The starting design was a 91-residue minibinder against a Roadblock/LAMTOR2 domain-containing protein from Methylomagnum ishizawai. It laid one strand along the edge of the target's sheet and two helices across the neighbouring helical face. All structures and binding effects here were computed, not measured.

Target: MHTQPLSDILSQLNTASSDIAASAIVSEDGLAITLAGTPPLDFDQDEISAFSAALFHLGHRAMERFVGGDFERIMVKSRSGYLLAVPAAQDLILTALAKPEAALEPVFAEMGRAVHRIHAADTA

Starting design: NEEDEEVEARITVFPLKDGRGFVEIEADQGTLYIVFLLVVPDLSKPLLNKLLKVVERALENDDNPEELREILEKLKEKIKEVLKEQEEEEQ

Modelled complex:
Amino acid sequence: MHTQPLSDILSQLNTASSDIAASAIVSEDGLAITLAGTPPLDFDQDEISAFSAALFHLGHRAMERFVGGDFERIMVKSRSGYLLAVPAAQDLILTALAKPEAALEPVFAEMGRAVHRIHAADTA
Amino acid sequence: NEEDEEVEARITVFPLKDGRGFVEIEADQGTLYIVFLLVVPDLSKPLLNKLLKVVERALENDDNPEELREILEKLKEKIKEVLKEQEEEEQ
């Protein structure tokens, strides 16, 4: 049982970064645990969760094959914006959908803080 | 940047000093379906079922370019093939 609702963590993330249009916590099996914000027209809830999990598996395979180390994050860049995914906890993925004009380093920094909160909620 | 950046969806792996790394994909949603074709055999049954639902819903869009429809049909068939193989392995 976590001490902070995951939905509050996403709300904090979206408030901290105006470049984030939507965010989600997704299991590695594509289960949307919670979502916040309004996804862009290119992504609905099922797409966010399925793509996040599939891309997460791709990232792990690419890291395993070419580097042999741990996967830190994956970014999909398109003209519509960004899909950003990072490992959040065991079997959980934090995903953010960012605007095309986003400054990504601050977005990743806020995602890192959100991951820290997710870890505290998962292990408390 | 040690990896082949010539992959069609332009997938780049950036290694870090501590053995971690990050992955960048330059792609629109339609091109991502090509990437998913490659990863489907590695996905779990629940994820495959969810991705199949997404693909089937995308195929309902009559405005899809023919090239995209062909990719989606191939992806649908590949997902079904892998799901069948997983069910046979569980028996």

On the binder's second strand, G21, V23, I25 and A27 made backbone hydrogen bonds along target D70 to K77. Its first helix covered target F51, A54, L55 and L58, while its second reached target D29, D44 and D46. Each candidate was built on the working design, the best so far, and swapped positions always refer to the binder.

## Candidate 1

P to D at position 15 came with E to K at 24. P15 had grazed target V67, and E24 had rested on target M75. The predicted result was impaired binding, and both swaps were dropped. K24 still met target M75, but D15 had no stable partner and binder R20 left target D70. The contacts did not single out either swap.

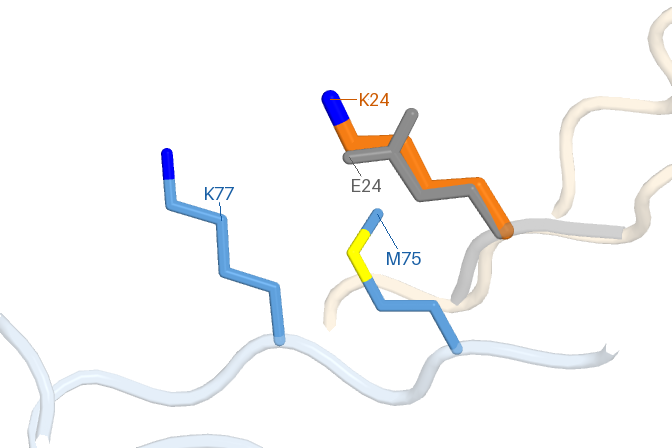
E to K at 24 near target M75 and K77, with the old side chain gray, the new orange and target residues blue. Dashes in these pictures mark polar contacts in a single prediction; the text follows the consensus of the predictions, so the two can differ.

## Candidate 2

S to L at position 44 replaced a hydrogen-bond partner of target D29, and L to I at 51 changed a residue brushing target A50. Predicted affinity fell sharply, and the starting design stayed. No reliable pose emerged, though losing the serine hydroxyl may have contributed.

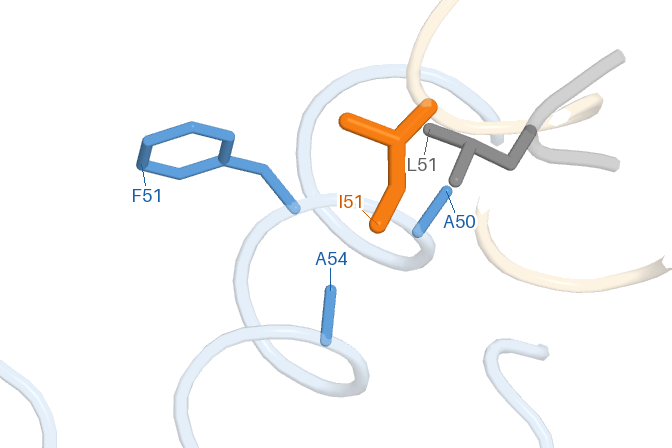
L to I at 51 near target A50, F51 and A54.

## Candidate 3

The swaps were V to Y at position 23, I to Q at 25 and F to V at 36. Between them, the old residues had covered target F51, L55, L58, F71, I74 and V76. The set was predicted to make binding far weaker and was discarded. The binder could not be placed with confidence. Crowding, buried polarity or lost hydrophobic bulk could each have been responsible.

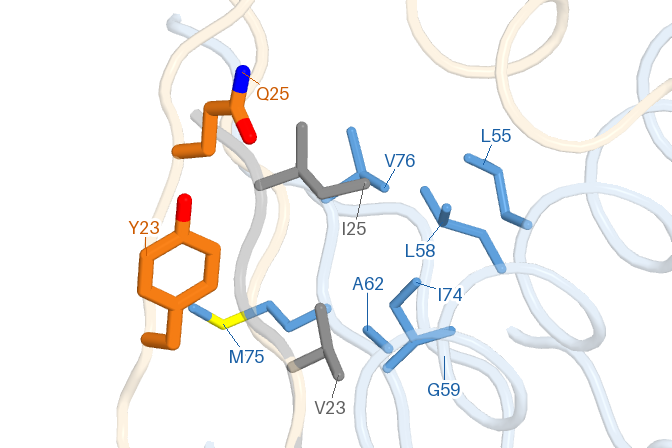
I to Q at 25 and V to Y at 23 near target L58, I74 and V76.

## Candidate 4

R to K at position 20, A to W at 27 and Y to F at 33 altered residues touching target D70 and E72, K77, and F51, respectively. The change greatly decreased predicted affinity and was not kept. K20 only skimmed its partners, W27 added target S78, and F33 retained target F51. Binder I25 lost target I74, suggesting a less snugly seated strand.

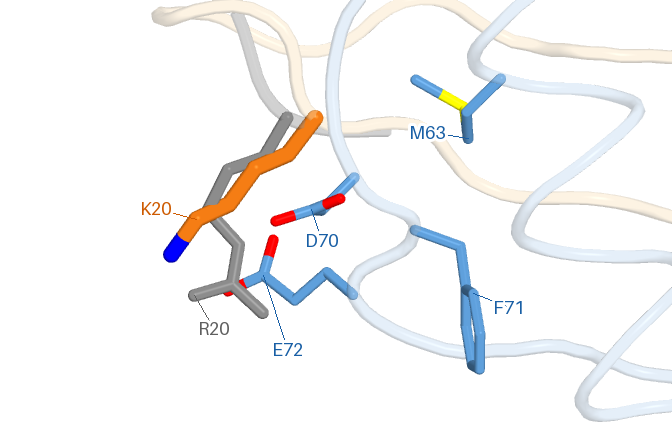
R to K at 20 near target M63, D70 and E72.

## Candidate 5

R to Y at position 20 and A to I at 27 revisited those strand sites, alongside L to V at 43, which had lain against target A54 and H57. Under these swaps, modelled affinity moved far downward, and the working design stood. Without a dependable pose, the cause remained open.

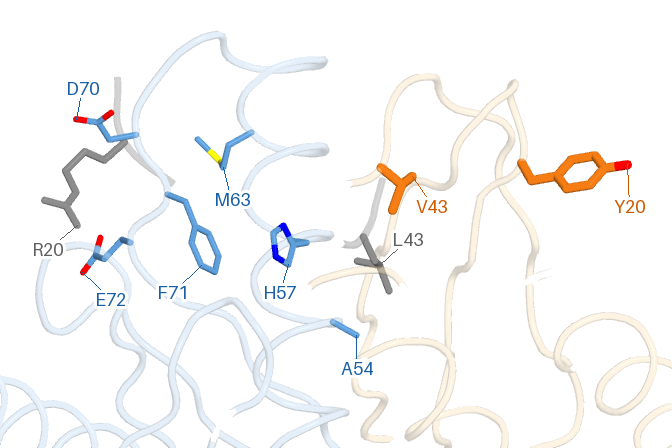
R to Y at 20 and L to V at 43, laid onto the earlier pose near target A54, H57, D70 and E72.

## Candidate 6

I to T at position 25 was paired with L to F at 51. I25 had touched target L58, I74 and V76, while L51 had hardly reached target A50. A large predicted impairment followed, and the pair was dropped. F51 of the binder gained target A50, F51 and A54, but T25 kept only its backbone bonds and contact with target V76. A small polar residue probably suited this hydrophobic patch poorly.

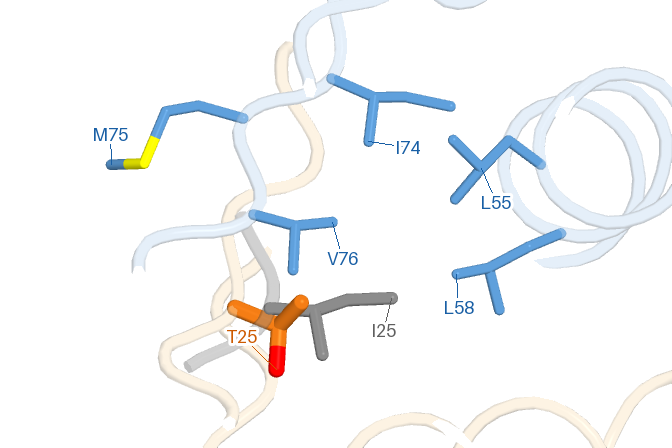
I to T at 25 near target L58, I74 and V76.

## Candidate 7

This candidate combined F to H at position 14, Q to R at 29 and K to R at 50. F14 had no lasting contact, Q29 had touched target F51, and K50 had engaged target G30, D46, S49 and A50. Predicted affinity went up, making this the working design.

R29 formed a salt bridge with target E47 and hydrogen-bonded to the backbone of target D42. R50 gave up the salt bridge to target D46 but bonded to the backbone of target D29, while H14 stayed unengaged. Arginine's several hydrogen-bond donors plausibly suited these oxygen-rich sites, though no swap was tested alone.

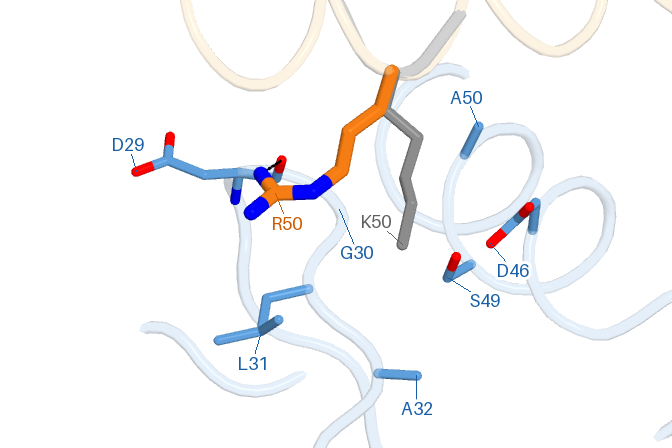
K to R at 50 near target D29, G30, L31 and D46.

## Candidate 8

L to Y at position 16, L to R at 32 and V to I at 35 changed residues lying on target E72, F51 and V76, and L58, respectively. The trio was expected to render the binder less potent at binding and was set aside. Y16 and I35 kept their partners. R32 left target V76 and bridged to target D42 and E47, while binder R29 lost its own bridge, so the arginines may have competed.

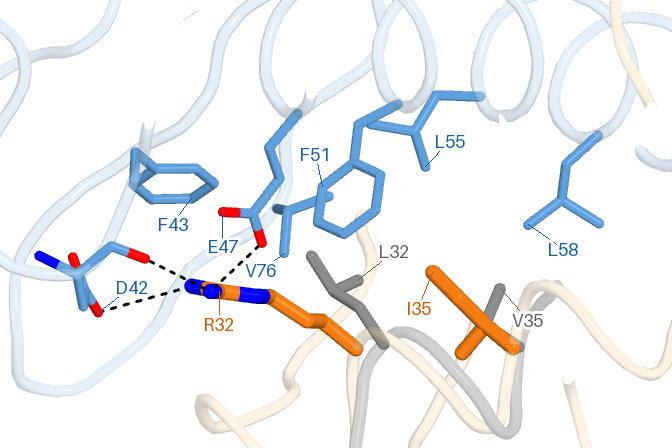
L to R at 32 and V to I at 35 near target D42, E47, F51 and L58.

## Candidate 9

V to I at position 23 came with D to P at 42. V23 had nestled against target G59, M63, F71 and I74, and binder D42 had formed a salt bridge with target R61. The change strongly decreased computed affinity and was discarded. I23 kept most contacts, whereas P42 touched target R61 without a bridge. Proline, lacking both charge and a backbone NH, may also have disturbed the helix end.

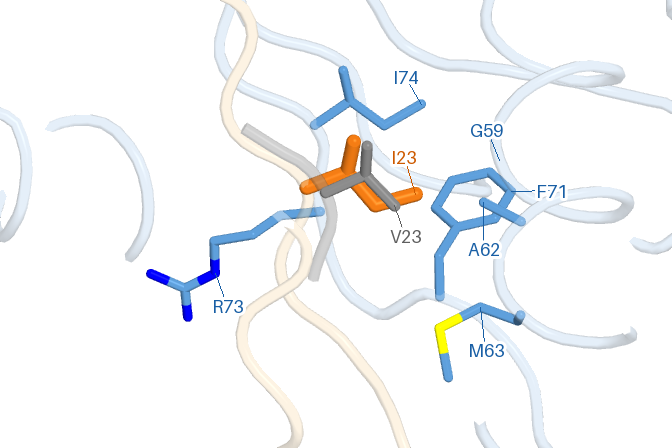
V to I at 23 near target G59, F71 and I74.

## Candidate 10

V to I at position 23 returned to the same pocket, now with E to Q at 6, a loop site with no stable target contact. Predicted affinity hardly moved, and the working design was retained. Q6 remained unengaged and I23 preserved the strand pairing. Isoleucine therefore seemed tolerable, pointing to proline as the likely problem in candidate 9.

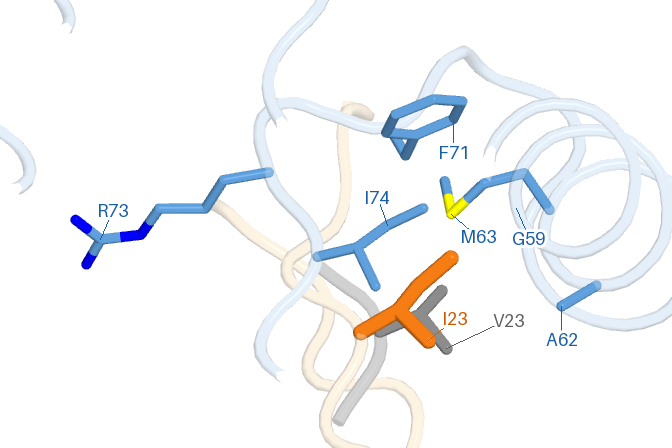
V to I at 23 beside target M63, R73 and I74.

## Candidate 11

The swaps were G to S at position 19, D to P at 28 and Y to D at 33. G19 had brushed target V67, G69 and D70, D28 had bridged to target R79, and Y33 had leaned on target F51. Predicted binding was severely impaired, and none was kept. S19 gained a backbone bond to target D70, but P28 disengaged and D33 scarcely reached target F51. Those losses probably outweighed the gain.

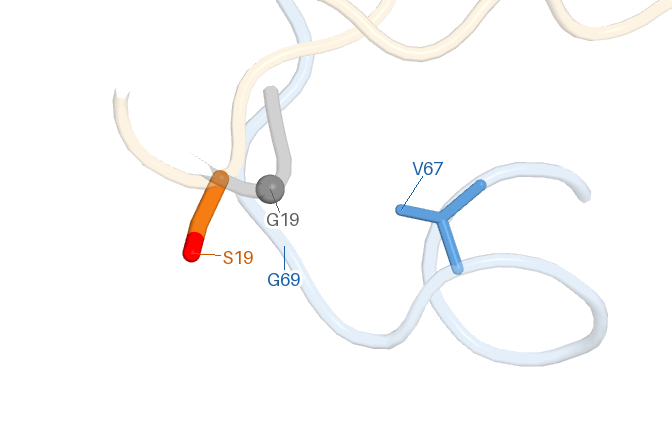
G to S at 19 near target V67 and G69.

## Candidate 12

I to V at position 25 shortened a side chain on target L58, I74 and V76, while V to I at 54 lengthened one on target D46 and E47. Predicted affinity rose, and both entered the working design. V25 retained target I74 and V76, and binder I54 and L51 both reached target F51. Fuller burial of that ring may have helped, while valine, unlike threonine, kept position 25 nonpolar.

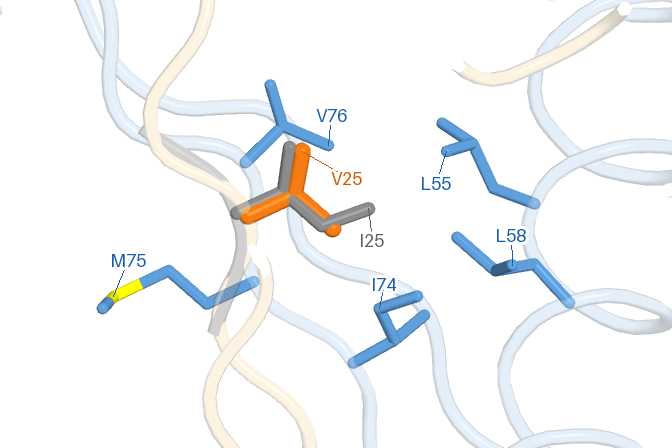
I to V at 25 near target L58, I74 and V76.

## Candidate 13

D to W at position 28, R to F at 29 and R to H at 57 replaced the salt-bridge partners of target R79, E47, and D44 and D46, respectively. They were predicted to leave the binder far less able to bind and were dropped. The pose changed, with W28 unengaged, F29 on target F51 and binder H57 on target R61. The lost charge pairs had probably helped orient the binder.

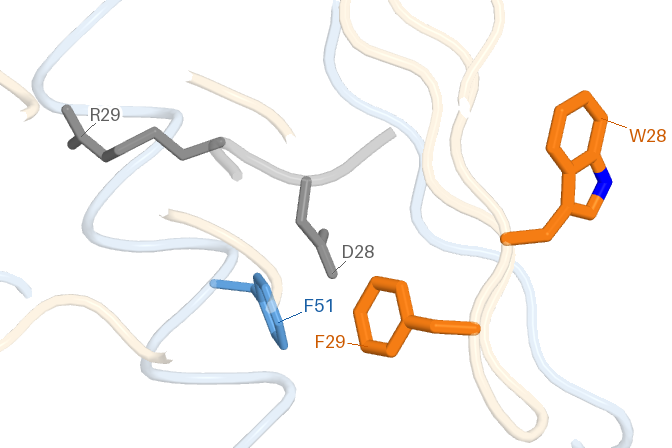
R to F at 29 and D to W at 28 with target F51, the old binder laid onto the new pose.

## Candidate 14

V to L at position 23, A to E at 27 and L to A at 47 came together. V23 had touched target G59, A62, F71 and I74, A27 had paired with target K77, and L47 had covered target D29, A50 and A53. The change greatly lowered modelled affinity and was not adopted. L23 shifted toward target L58 and M63, E27 added target S78, and A47 lost target A50 and A53. Disturbed packing was a plausible cause.

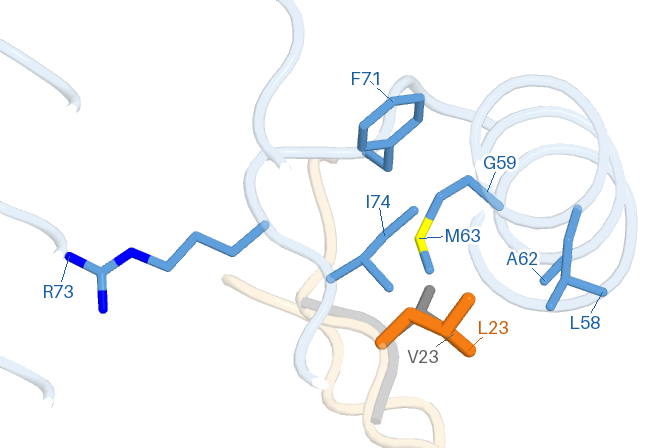
V to L at 23 near target L58, M63 and I74.

## Candidate 15

V to E at position 25 and F to M at 36 changed residues resting on target I74 and V76, and on target F51, A54 and L55. Under this pair, predicted affinity moved steeply downward, leaving the working design in place. E25 lost its packing and backbone bonds, and M36 lost target F51. The cost of burying a charge probably loosened the strand pairing.

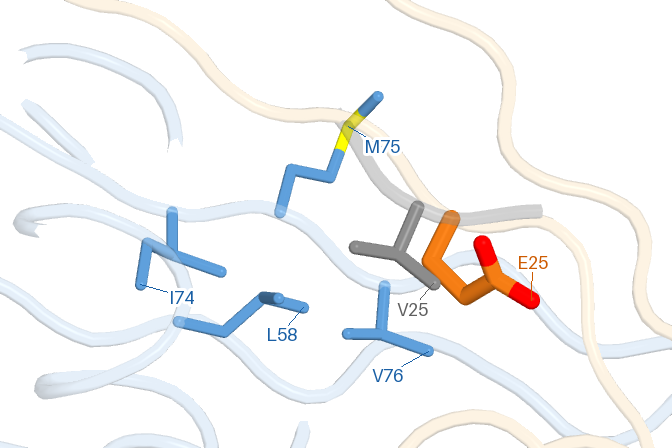
V to E at 25 near target I74, M75 and V76.

## Candidate 16

The binder received P to R at position 15, L to R at 16 and P to E at 46. P15 had no consistent partner, L16 had grazed target E72, and P46 had touched target D29. Enhanced binding was predicted, and all three were carried forward. R15 lay against target V67 and R16 formed a salt bridge with target E72. These gains apparently outweighed like charges meeting between R16 and target R73, and between E46 and target D29.

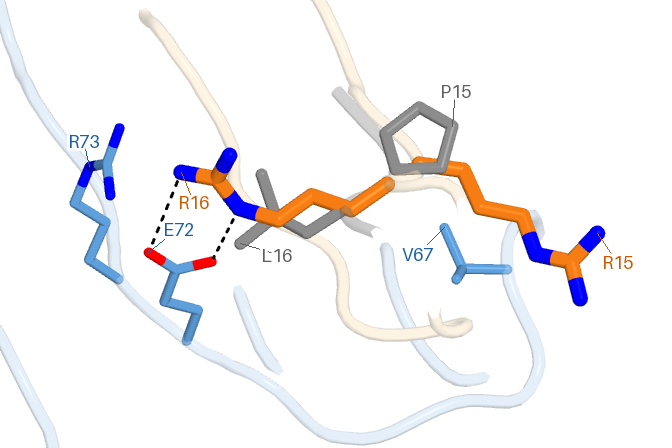
L to R at 16 and P to R at 15 near target V67, E72 and R73.

## Candidate 17

V to I at position 23 joined L to R at 47 and L to I at 51. V23 had touched target I74, and the leucines had together covered target D29, A50, F51 and A53. Predicted affinity dropped sharply, and the swaps were discarded. I23 kept its backbone bonds, R47 bonded to the backbone of target A53 but lost target A50, and I51 disengaged. Given candidate 10, the leucine swaps were the likelier cause.

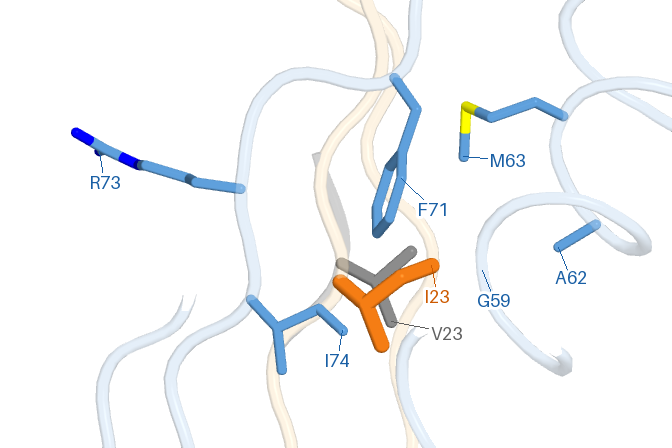
V to I at 23 near target G59, M63 and F71.

## Candidate 18

The swaps were V to D at position 7, R to V at 15 and F to V at 36. V7 had no lasting contact, R15 had touched target V67, and F36 had spanned target F51, A54 and L55. They were expected to make binding weaker and were not kept. D7 stayed unengaged and V15 added target M63, but V36 reached only target F51, perhaps being too small to replace the ring.

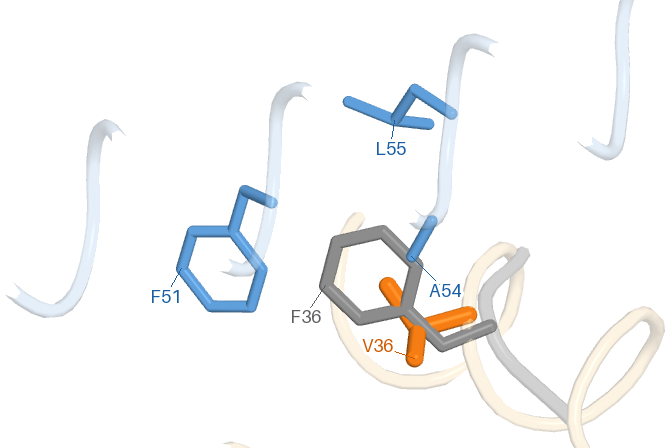
F to V at 36 near target F51, A54 and L55.

## The resulting design

Candidate 16 was the best overall, also carrying the swaps from candidates 7 and 12. Its predicted binding was far better than the start's, and its interface was modelled with confidence.

Final design: NEEDEEVEARITVHRRKDGRGFVEVEADRGTLYIVFLLVVPDLSKELLNRLLKIVERALENDDNPEELREILEKLKEKIKEVLKEQEEEEQ

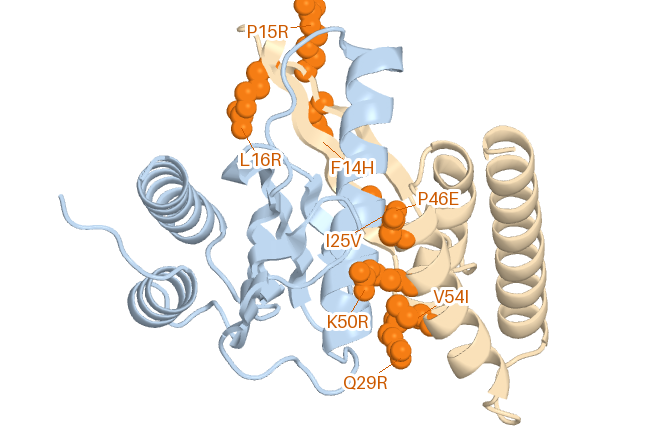
The final complex, with the target pale blue, the binder pale orange and side chains differing from the start as orange spheres.

## What this target wants

The predictions favored a binder strand paired with target D70 to K77 through positions 21, 23, 25 and 27, with valine or isoleucine at 23 and 25. Over the target's helical face around F51, they favored aromatics at binder 33 and 36, leucines at 32, 47 and 51, and isoleucine at 54. At the rim, they favored complementary charges: binder R16 with target E72, D28 with target R79, R29 with target E47, D42 with target R61, and R57 with target D44 and D46.

They disfavored polar residues at 25, smaller side chains at 36, isoleucine at 51, a second arginine near target E47, and prolines or aromatics in place of the salt bridges at 28, 29 and 42. Because the swaps always came in groups, each of these single-position preferences remained an inference.